Mutations in a minibinder designed against an acyl-CoA thioesterase

The starting design was a 67-residue minibinder modelled on an acyl-CoA thioesterase from a Magnetococcales bacterium.

Target sequence: MSIVDPKNIVLKAFVMPPDLNFHGTLFGGAMLAYLDQAGAMVAQKRSKSRVFLVAMNKANFMAPSMLNDSITIYGKVAHVGNTSMTIQLEAWREDPITQEKQLSAEAEATYVSIDSNLKPWPVDR

Starting binder: QYRYIFNYFTGDLDELRENLLRHYEYVFALRNGLPDPSSISPEDRKKVEARVEAKYQEWKKDYEAVQ

Predicted starting complex, target first:
């Protein structure tokens, strides 16, 4: 709940047919890709650097996302190490007709800032 | 891109409006058994555009908060 704030919005996505599993809900891998993309964007903004995902510390799927839903991904820096950043992420689905909103997934992901040789370097330089 | 993603760090308001229009046209066509959004009647297109404008104003407010 604390990261659900307009200031923390990173991206919006729409659930499209190619991303559905056989049950007609958003494939978990597609949701993880959205979360990773958002986490990387937050980490890049924080470090002013390209980043690599080095760990998905947790990922929990709270509710299915359905065809035609919009997904809002919130992201916030939770911790900054010397070369690493841990990002807290939440994905909230919204039904396009009823506008009902629901937490669909959450994750915590760690990124490392990298230099032009793909080596880790300090977040704060 | 097939996944219609709007990036709040790099996107702009014209892109936001366009993404919403494409999404709601697609939703309308799918729900009404139309082959694609080009099959939406002019009368129904006005309804779609009204829904898009309402959602655009809501998301624009969020977009401005991120800036």
């Amino acid at each position: 709940m604390s990261i659900v704030d307009p200031k923390n919005i990173v991206l919006k996505a729409f659930v499209m047919p190619p991303d559905l599993n056989f049950h007609g809900t958003l494939f978990g891998g597609a949701m993880l890709a959205y979360l990773d993309q958002a986490g990387a964007m937050v980490a890049q903004k924080r470090s002013k650097s390209r980043v690599f995902l080095v760990a998905m510390n947790k990922a929990n799927f709270m509710a299915p996302s359905m065809l035609n839903d919009s997904i809002t991904i919130y992201g916030k820096v939770a911790h900054v190490g010397n070369t690493s950043m841990t990002i807290q992420l939440e994905a909230w689905r919204e039904d396009p007709i009823t506008q009902e909103k629901q937490l669909s997934a959450e994750a915590e992901a760690t990124y490392v800032s990298i230099d032009s040789n793909l080596k880790p370097w300090p977040v704060d330089r | 891109q097939y996944r219609y993603i709007f990036n709040y760090f790099t996107g702009d308001l014209d892109e936001l409006r366009e993404n919403l229009l494409r999404h709601y046209e697609y939703v309308f066509a799918l729900r009404n058994g139309l082959p694609d959004p080009s099959s939406i009647s002019p009368e129904d297109r006005k309804k779609v555009e009204a829904r898009v404008e309402a959602k655009y104003q809501e998301w624009k407010k969020d977009y401005e908060a991120v800036q």

A short binder strand paired with the target's backbone at K12 and F14, and the following loop lay against target V10, M41, V42 and K45. The binder's first helix covered target F14 and N68, while its second reached from around target E94 to I9. All structures and changes in binding were computed, and none was checked by experiment. Each variant was compared with its parent, the best design up to that point.

With W59->Q swapped into the second helix, predicted binding stayed about level with the parent's. The tryptophan had rested against target K12, F14 and S70, whereas glutamine reached only K12. The smaller footprint carried no evident cost in this parent, but the mutation was not kept.

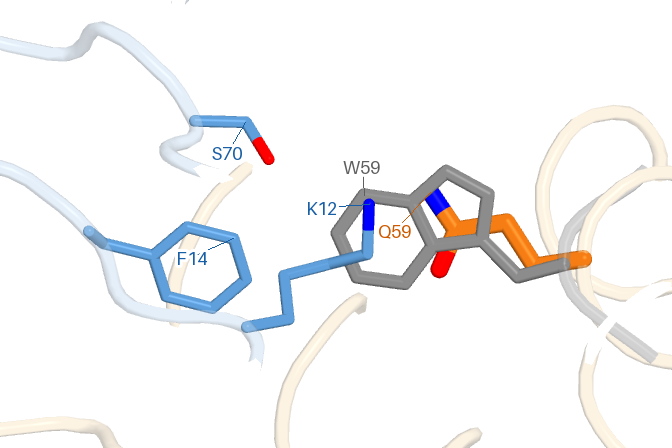
W59->Q beside target K12, F14 and S70, with the old side chain in gray, the new one in orange and target residues in blue. Throughout, dashed lines are the polar contacts of just the one model drawn; the text goes by what most predictions agree on, which may be fewer bonds.

H23->E, in the first helix, probably left binding about as tight as before and was not adopted. Histidine had touched target F14 and N68 and hydrogen-bonded to the N68 backbone. Glutamate gave up N68 but lay against F14 and M16, which may have compensated.

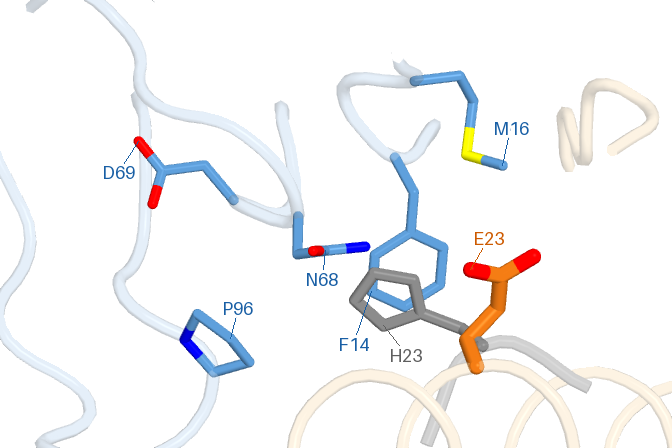
H23->E with target F14, M16, N68, D69 and P96.

The D62->Y variant was predicted to bind far more weakly than the parent. The second-helix aspartate had sat against target I9, and with tyrosine the binder could not be placed reliably. The ring may have been too bulky, although no dependable contacts were available to show this.

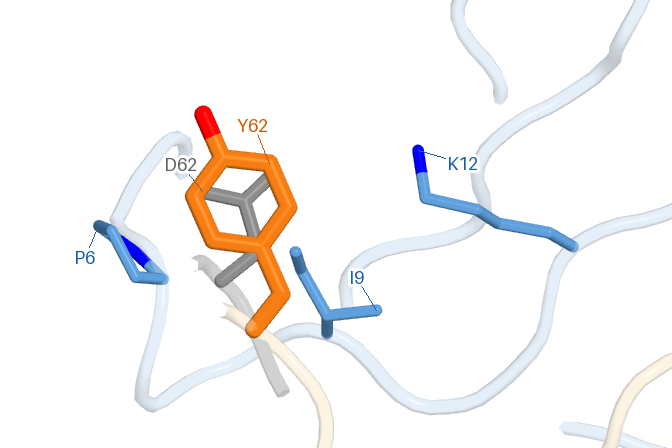
D62->Y with target P6, I9 and K12.

L20->M was expected to leave affinity essentially intact and was not retained. Both side chains met target F14 from the first helix, suggesting that flexible methionine could supply much the same nonpolar surface as leucine.

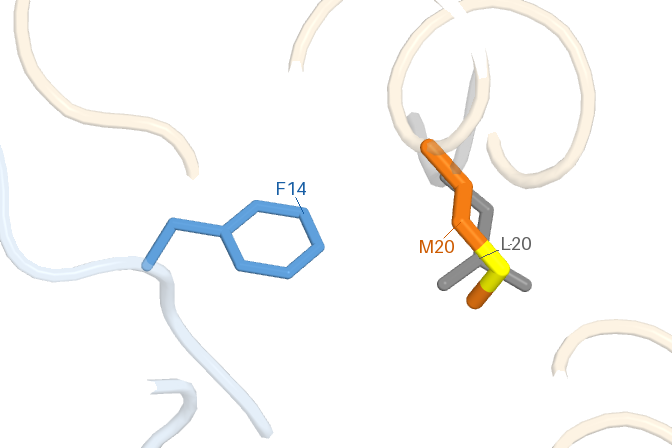
L20->M next to target F14.

In the calculations, L30->Y performed like the parent. Leucine only grazed target L67 and N68 from the first helix, while the larger tyrosine settled against L67. The added contact brought no clear benefit, and leucine stayed.

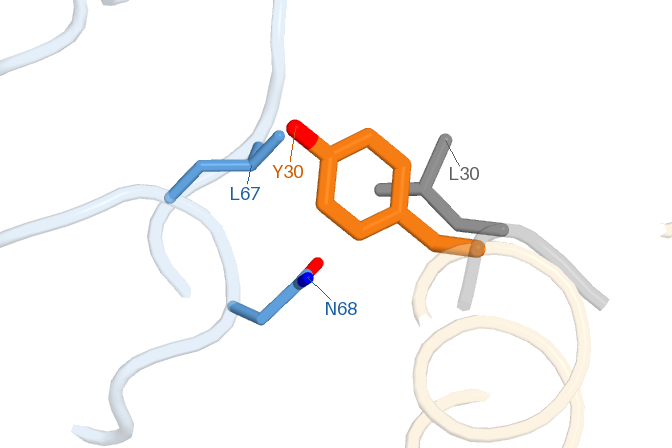
L30->Y with target L67 and N68.

Swapping in Y26->L gave a binder predicted to match the parent, which was retained. The first-helix tyrosine had covered target M16 and P17, but leucine made no lasting contact, and binder H23 lost its hold on target N68. Binder Y2 and Y24 picked up target M16 and F14, respectively, possibly offsetting these losses.

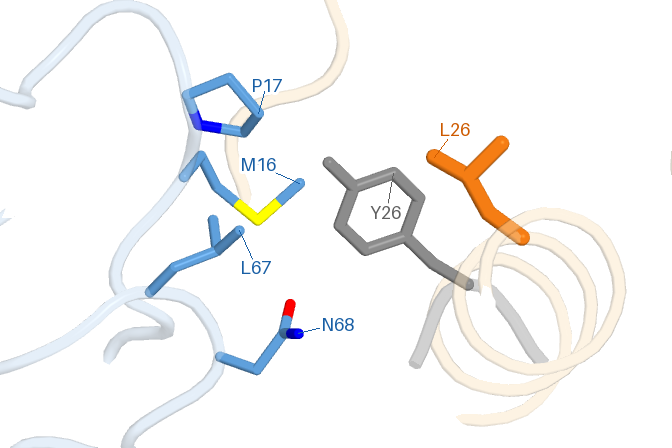
Y26->L with target M16, P17, L67 and N68.

Y8->F, in the loop after the strand, probably tightened binding, and this variant became the parent. Phenylalanine preserved the contacts with target I9, V10 and K12 and the backbone hydrogen bond to V10, and added L11. Without the hydroxyl, the ring may have fitted this largely nonpolar stretch better. Elsewhere, binder V27 gained target P96, and binder R3 lost its salt bridge to target D19.

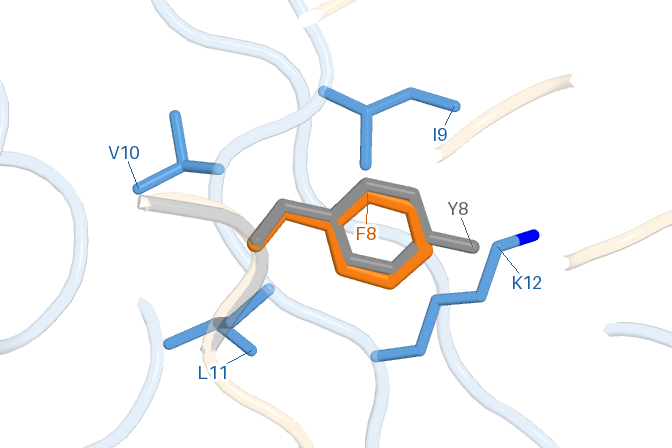
Y8->F along target I9, V10, L11 and K12.

The Y26->S variant was computed to bind more strongly and was carried forward alongside F8. In its parent, tyrosine only brushed target P17 and N68, and serine made no persistent contact. The salt bridge between binder R3 and target D19 returned, while binder Y4 lost its backbone bond to target F14 and binder E58 its salt bridge to target K101. These mixed changes did not explain the gain.

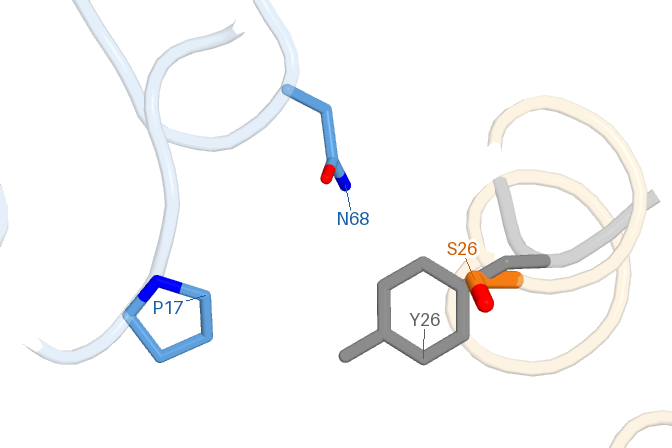
Y26->S with target P17 and N68.

V66->I, at the end of the second helix, was expected to lower affinity. Both residues contacted target K7 and I9, but neighbouring binder A65 lost target P6. The extra carbon may have nudged the helix end away, and valine was kept.

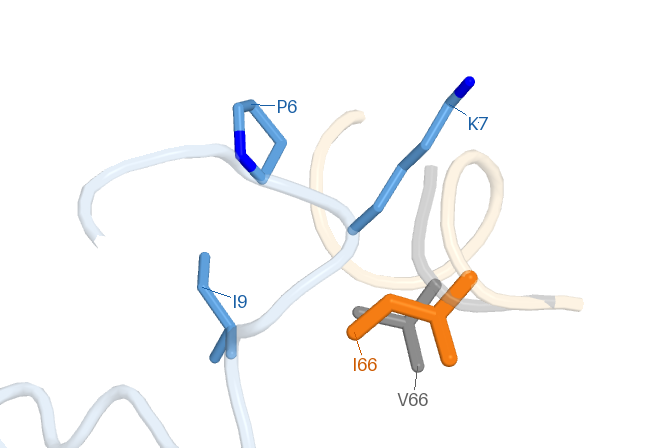
V66->I with target P6, K7 and I9.

Assessed again, now with F8 and S26 present, W59->Q underperformed the parent in the prediction. Glutamine again kept target K12 and lost F14, and this time binder D62 also lost a salt bridge to K12. Given the earlier neutral result, the value of the tryptophan appeared to depend on the surrounding interface.

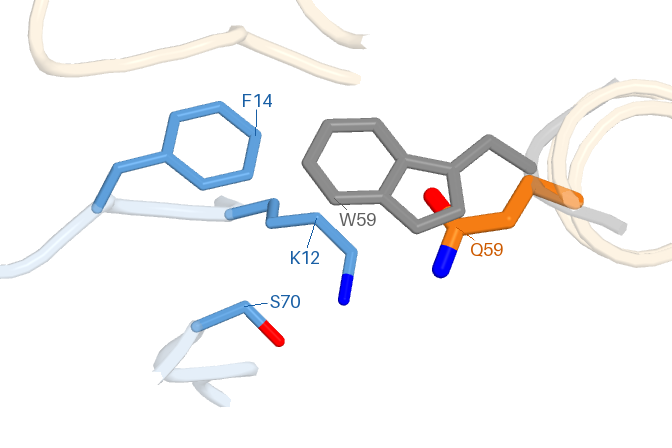
W59->Q in the later parent, with target K12, F14 and S70.

Introducing K55->L produced a weaker predicted binder. From the second helix, lysine had formed a salt bridge with target E94 and a hydrogen bond with Q99. Nonpolar leucine could make neither and found no stable partner, which likely accounted for the decline.

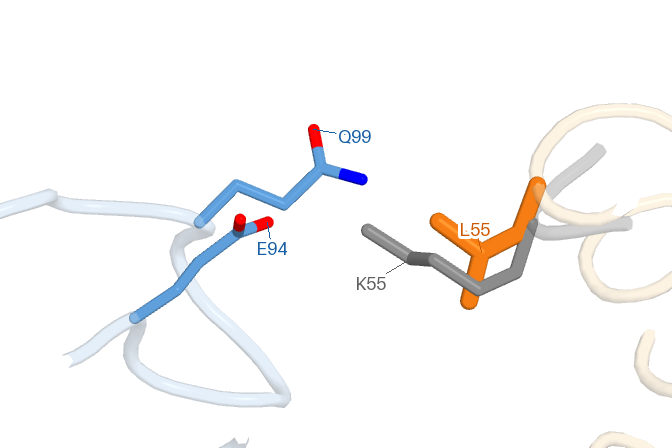
K55->L with target E94 and Q99.

K55->Y probably left binding much weaker. Tyrosine hydrogen-bonded to the backbone of target P96 but forfeited the E94 and Q99 interactions, and binder H23 disengaged from target N68. Together, the two substitutions suggested that this polar patch favored a long, positively charged side chain.

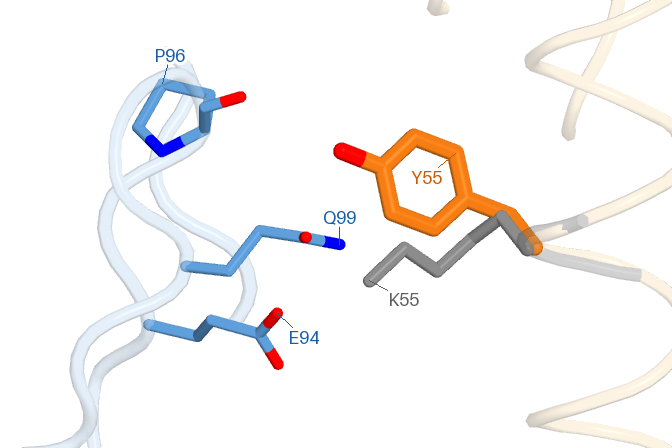
K55->Y with target E94, P96 and Q99.

For H23->Y, computed binding fell far below the parent's. Tyrosine lay on target F14 and M16 and lost N68, while binder K55 lost its bond to target Q99. Glutamate had given up N68 without penalty in an earlier parent, so that loss alone was an insufficient explanation. The larger ring may have been harder to accommodate.

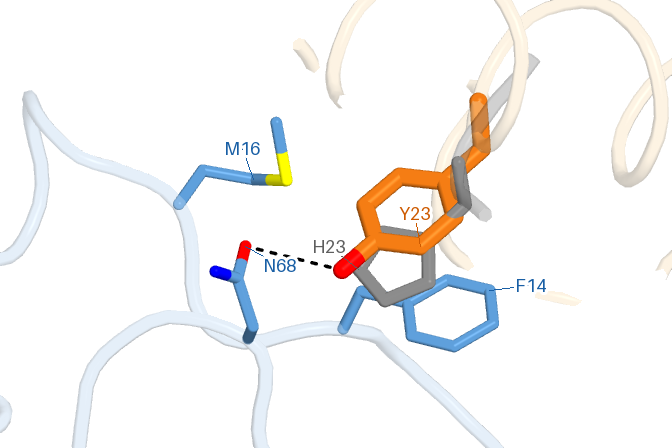
H23->Y with target F14, M16 and N68.

L20->I was expected to reduce affinity. Isoleucine made only glancing contact with target F14, against which both leucine and methionine had rested. Branching close to the backbone probably limited its reach, and contacts regained by binder Y4 and E58 did not make up the difference.

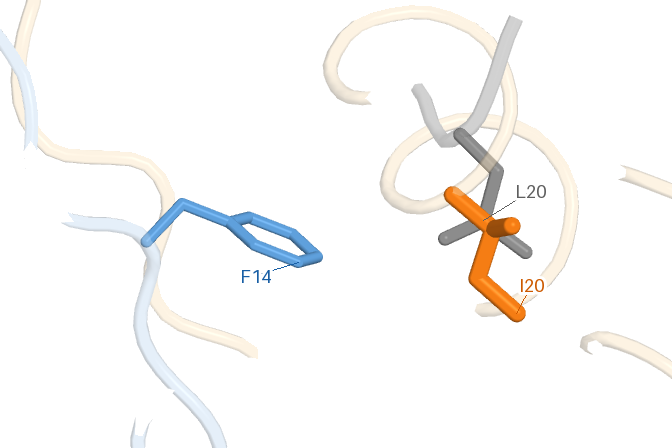
L20->I next to target F14.

The R31->M variant greatly underperformed the parent in the modelling. Arginine had extended from the first helix to target I97, whereas methionine merely skimmed N68. Binder H23 also lost target N68, and binder K55 its bond to target Q99, suggesting that arginine helped seat both helices.

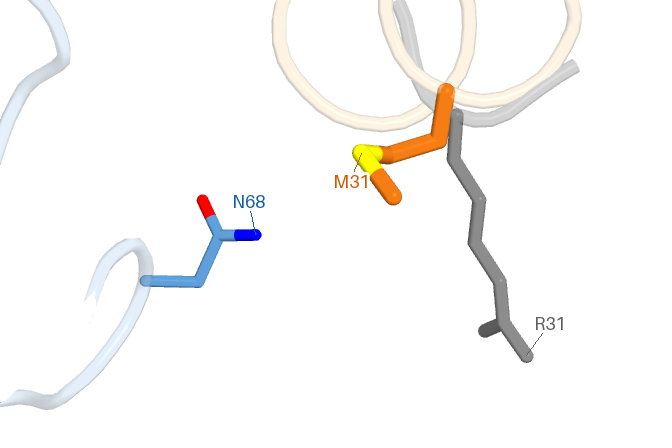
R31->M near target N68, with the old binder superimposed on the new pose.

With E58->D in the second helix, the binder ended up weaker by prediction. Glutamate had sat near the like-charged target E94, and the shorter aspartate had no consistent target contact. Removing an apparent repulsion therefore did not help. Aspartate's lower helix propensity may have contributed.

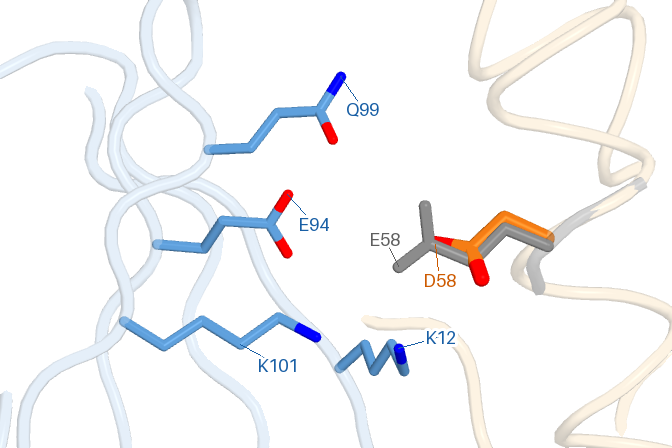
E58->D with target K12, E94, Q99 and K101.

E58->L probably weakened binding greatly. Leucine also removed the like-charge pairing with target E94 and made no lasting contact, so the contacts did not explain the drop. Because leucine suits helices, propensity could not cover both results. Glutamate's charge and reach may have mattered near target K101, its salt-bridge partner in some other models.

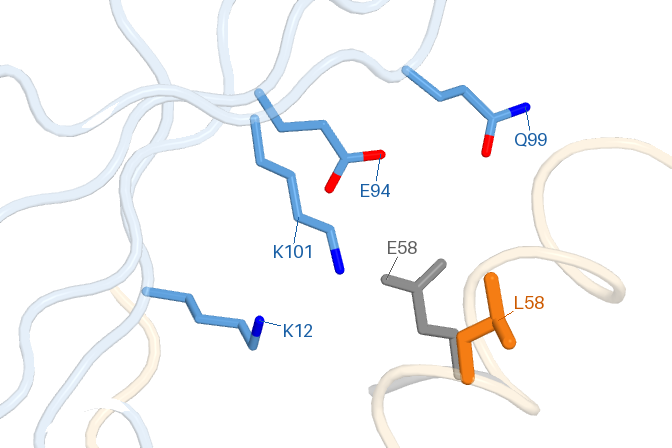
E58->L with target K12, E94, Q99 and K101.

The loop variant T10->N was predicted to bind more strongly and became the parent. Neither residue held a contact with the target, and nothing else changed at the interface. Asparagine readily adopts turn conformations and may have supported the loop carrying binder F8 and F9, but the contacts offered no evidence for this.

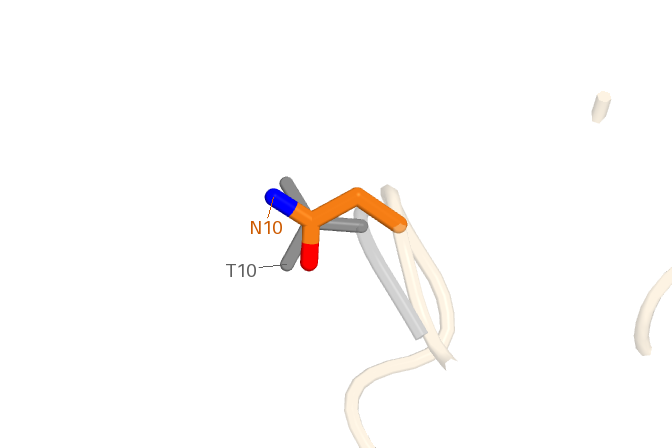
T10->N, with no target residue close enough to be drawn.

F9->Y was expected to leave affinity about unchanged and was not adopted. Tyrosine kept this loop position against target V10, M41 and K45 but lost V42. The hydroxyl appeared tolerable, though of no advantage, on this mostly nonpolar patch.

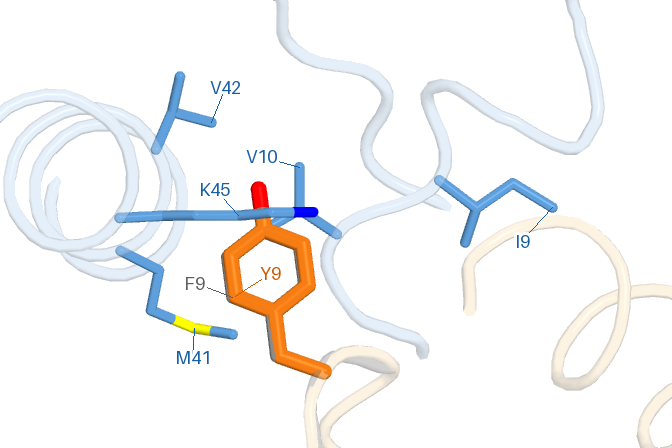
F9->Y with target I9, V10, M41, V42 and K45.

The best design overall combined Y8->F, Y26->S and T10->N. It had a confidently modelled interface and was predicted to bind far better than the starting design.

Final binder: QYRYIFNFFNGDLDELRENLLRHYESVFALRNGLPDPSSISPEDRKKVEARVEAKYQEWKKDYEAVQ

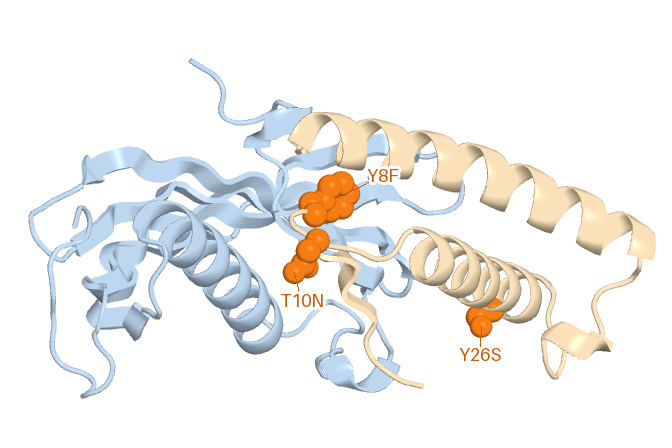
The final complex, with the target in pale blue, the binder in pale orange and the side chains that differ from the start as orange spheres.

Overall, the predictions favored a binder that paired with the target backbone at V10 and K12 and set aromatic rings on the adjacent surface, with phenylalanine at binder position 8 and phenylalanine or tyrosine at 9. Target F14 was best covered by leucine or methionine at binder position 20 and, in the later parent, tryptophan at 59. Histidine at 23 engaged target N68, although glutamate was tolerated in the starting design. Around target E94 to K101, the models preferred long, charged binder residues: R31 against I97, K55 bonding to E94 and Q99, and E58 despite its like-charged neighbour. Serine at 26 and asparagine at 10 helped without direct contact.

The predictions argued against tyrosine at binder positions 23, 55 and 62, isoleucine at 20 and 66, nonpolar replacements at 31, 55 and 58, and shortening E58 to aspartate.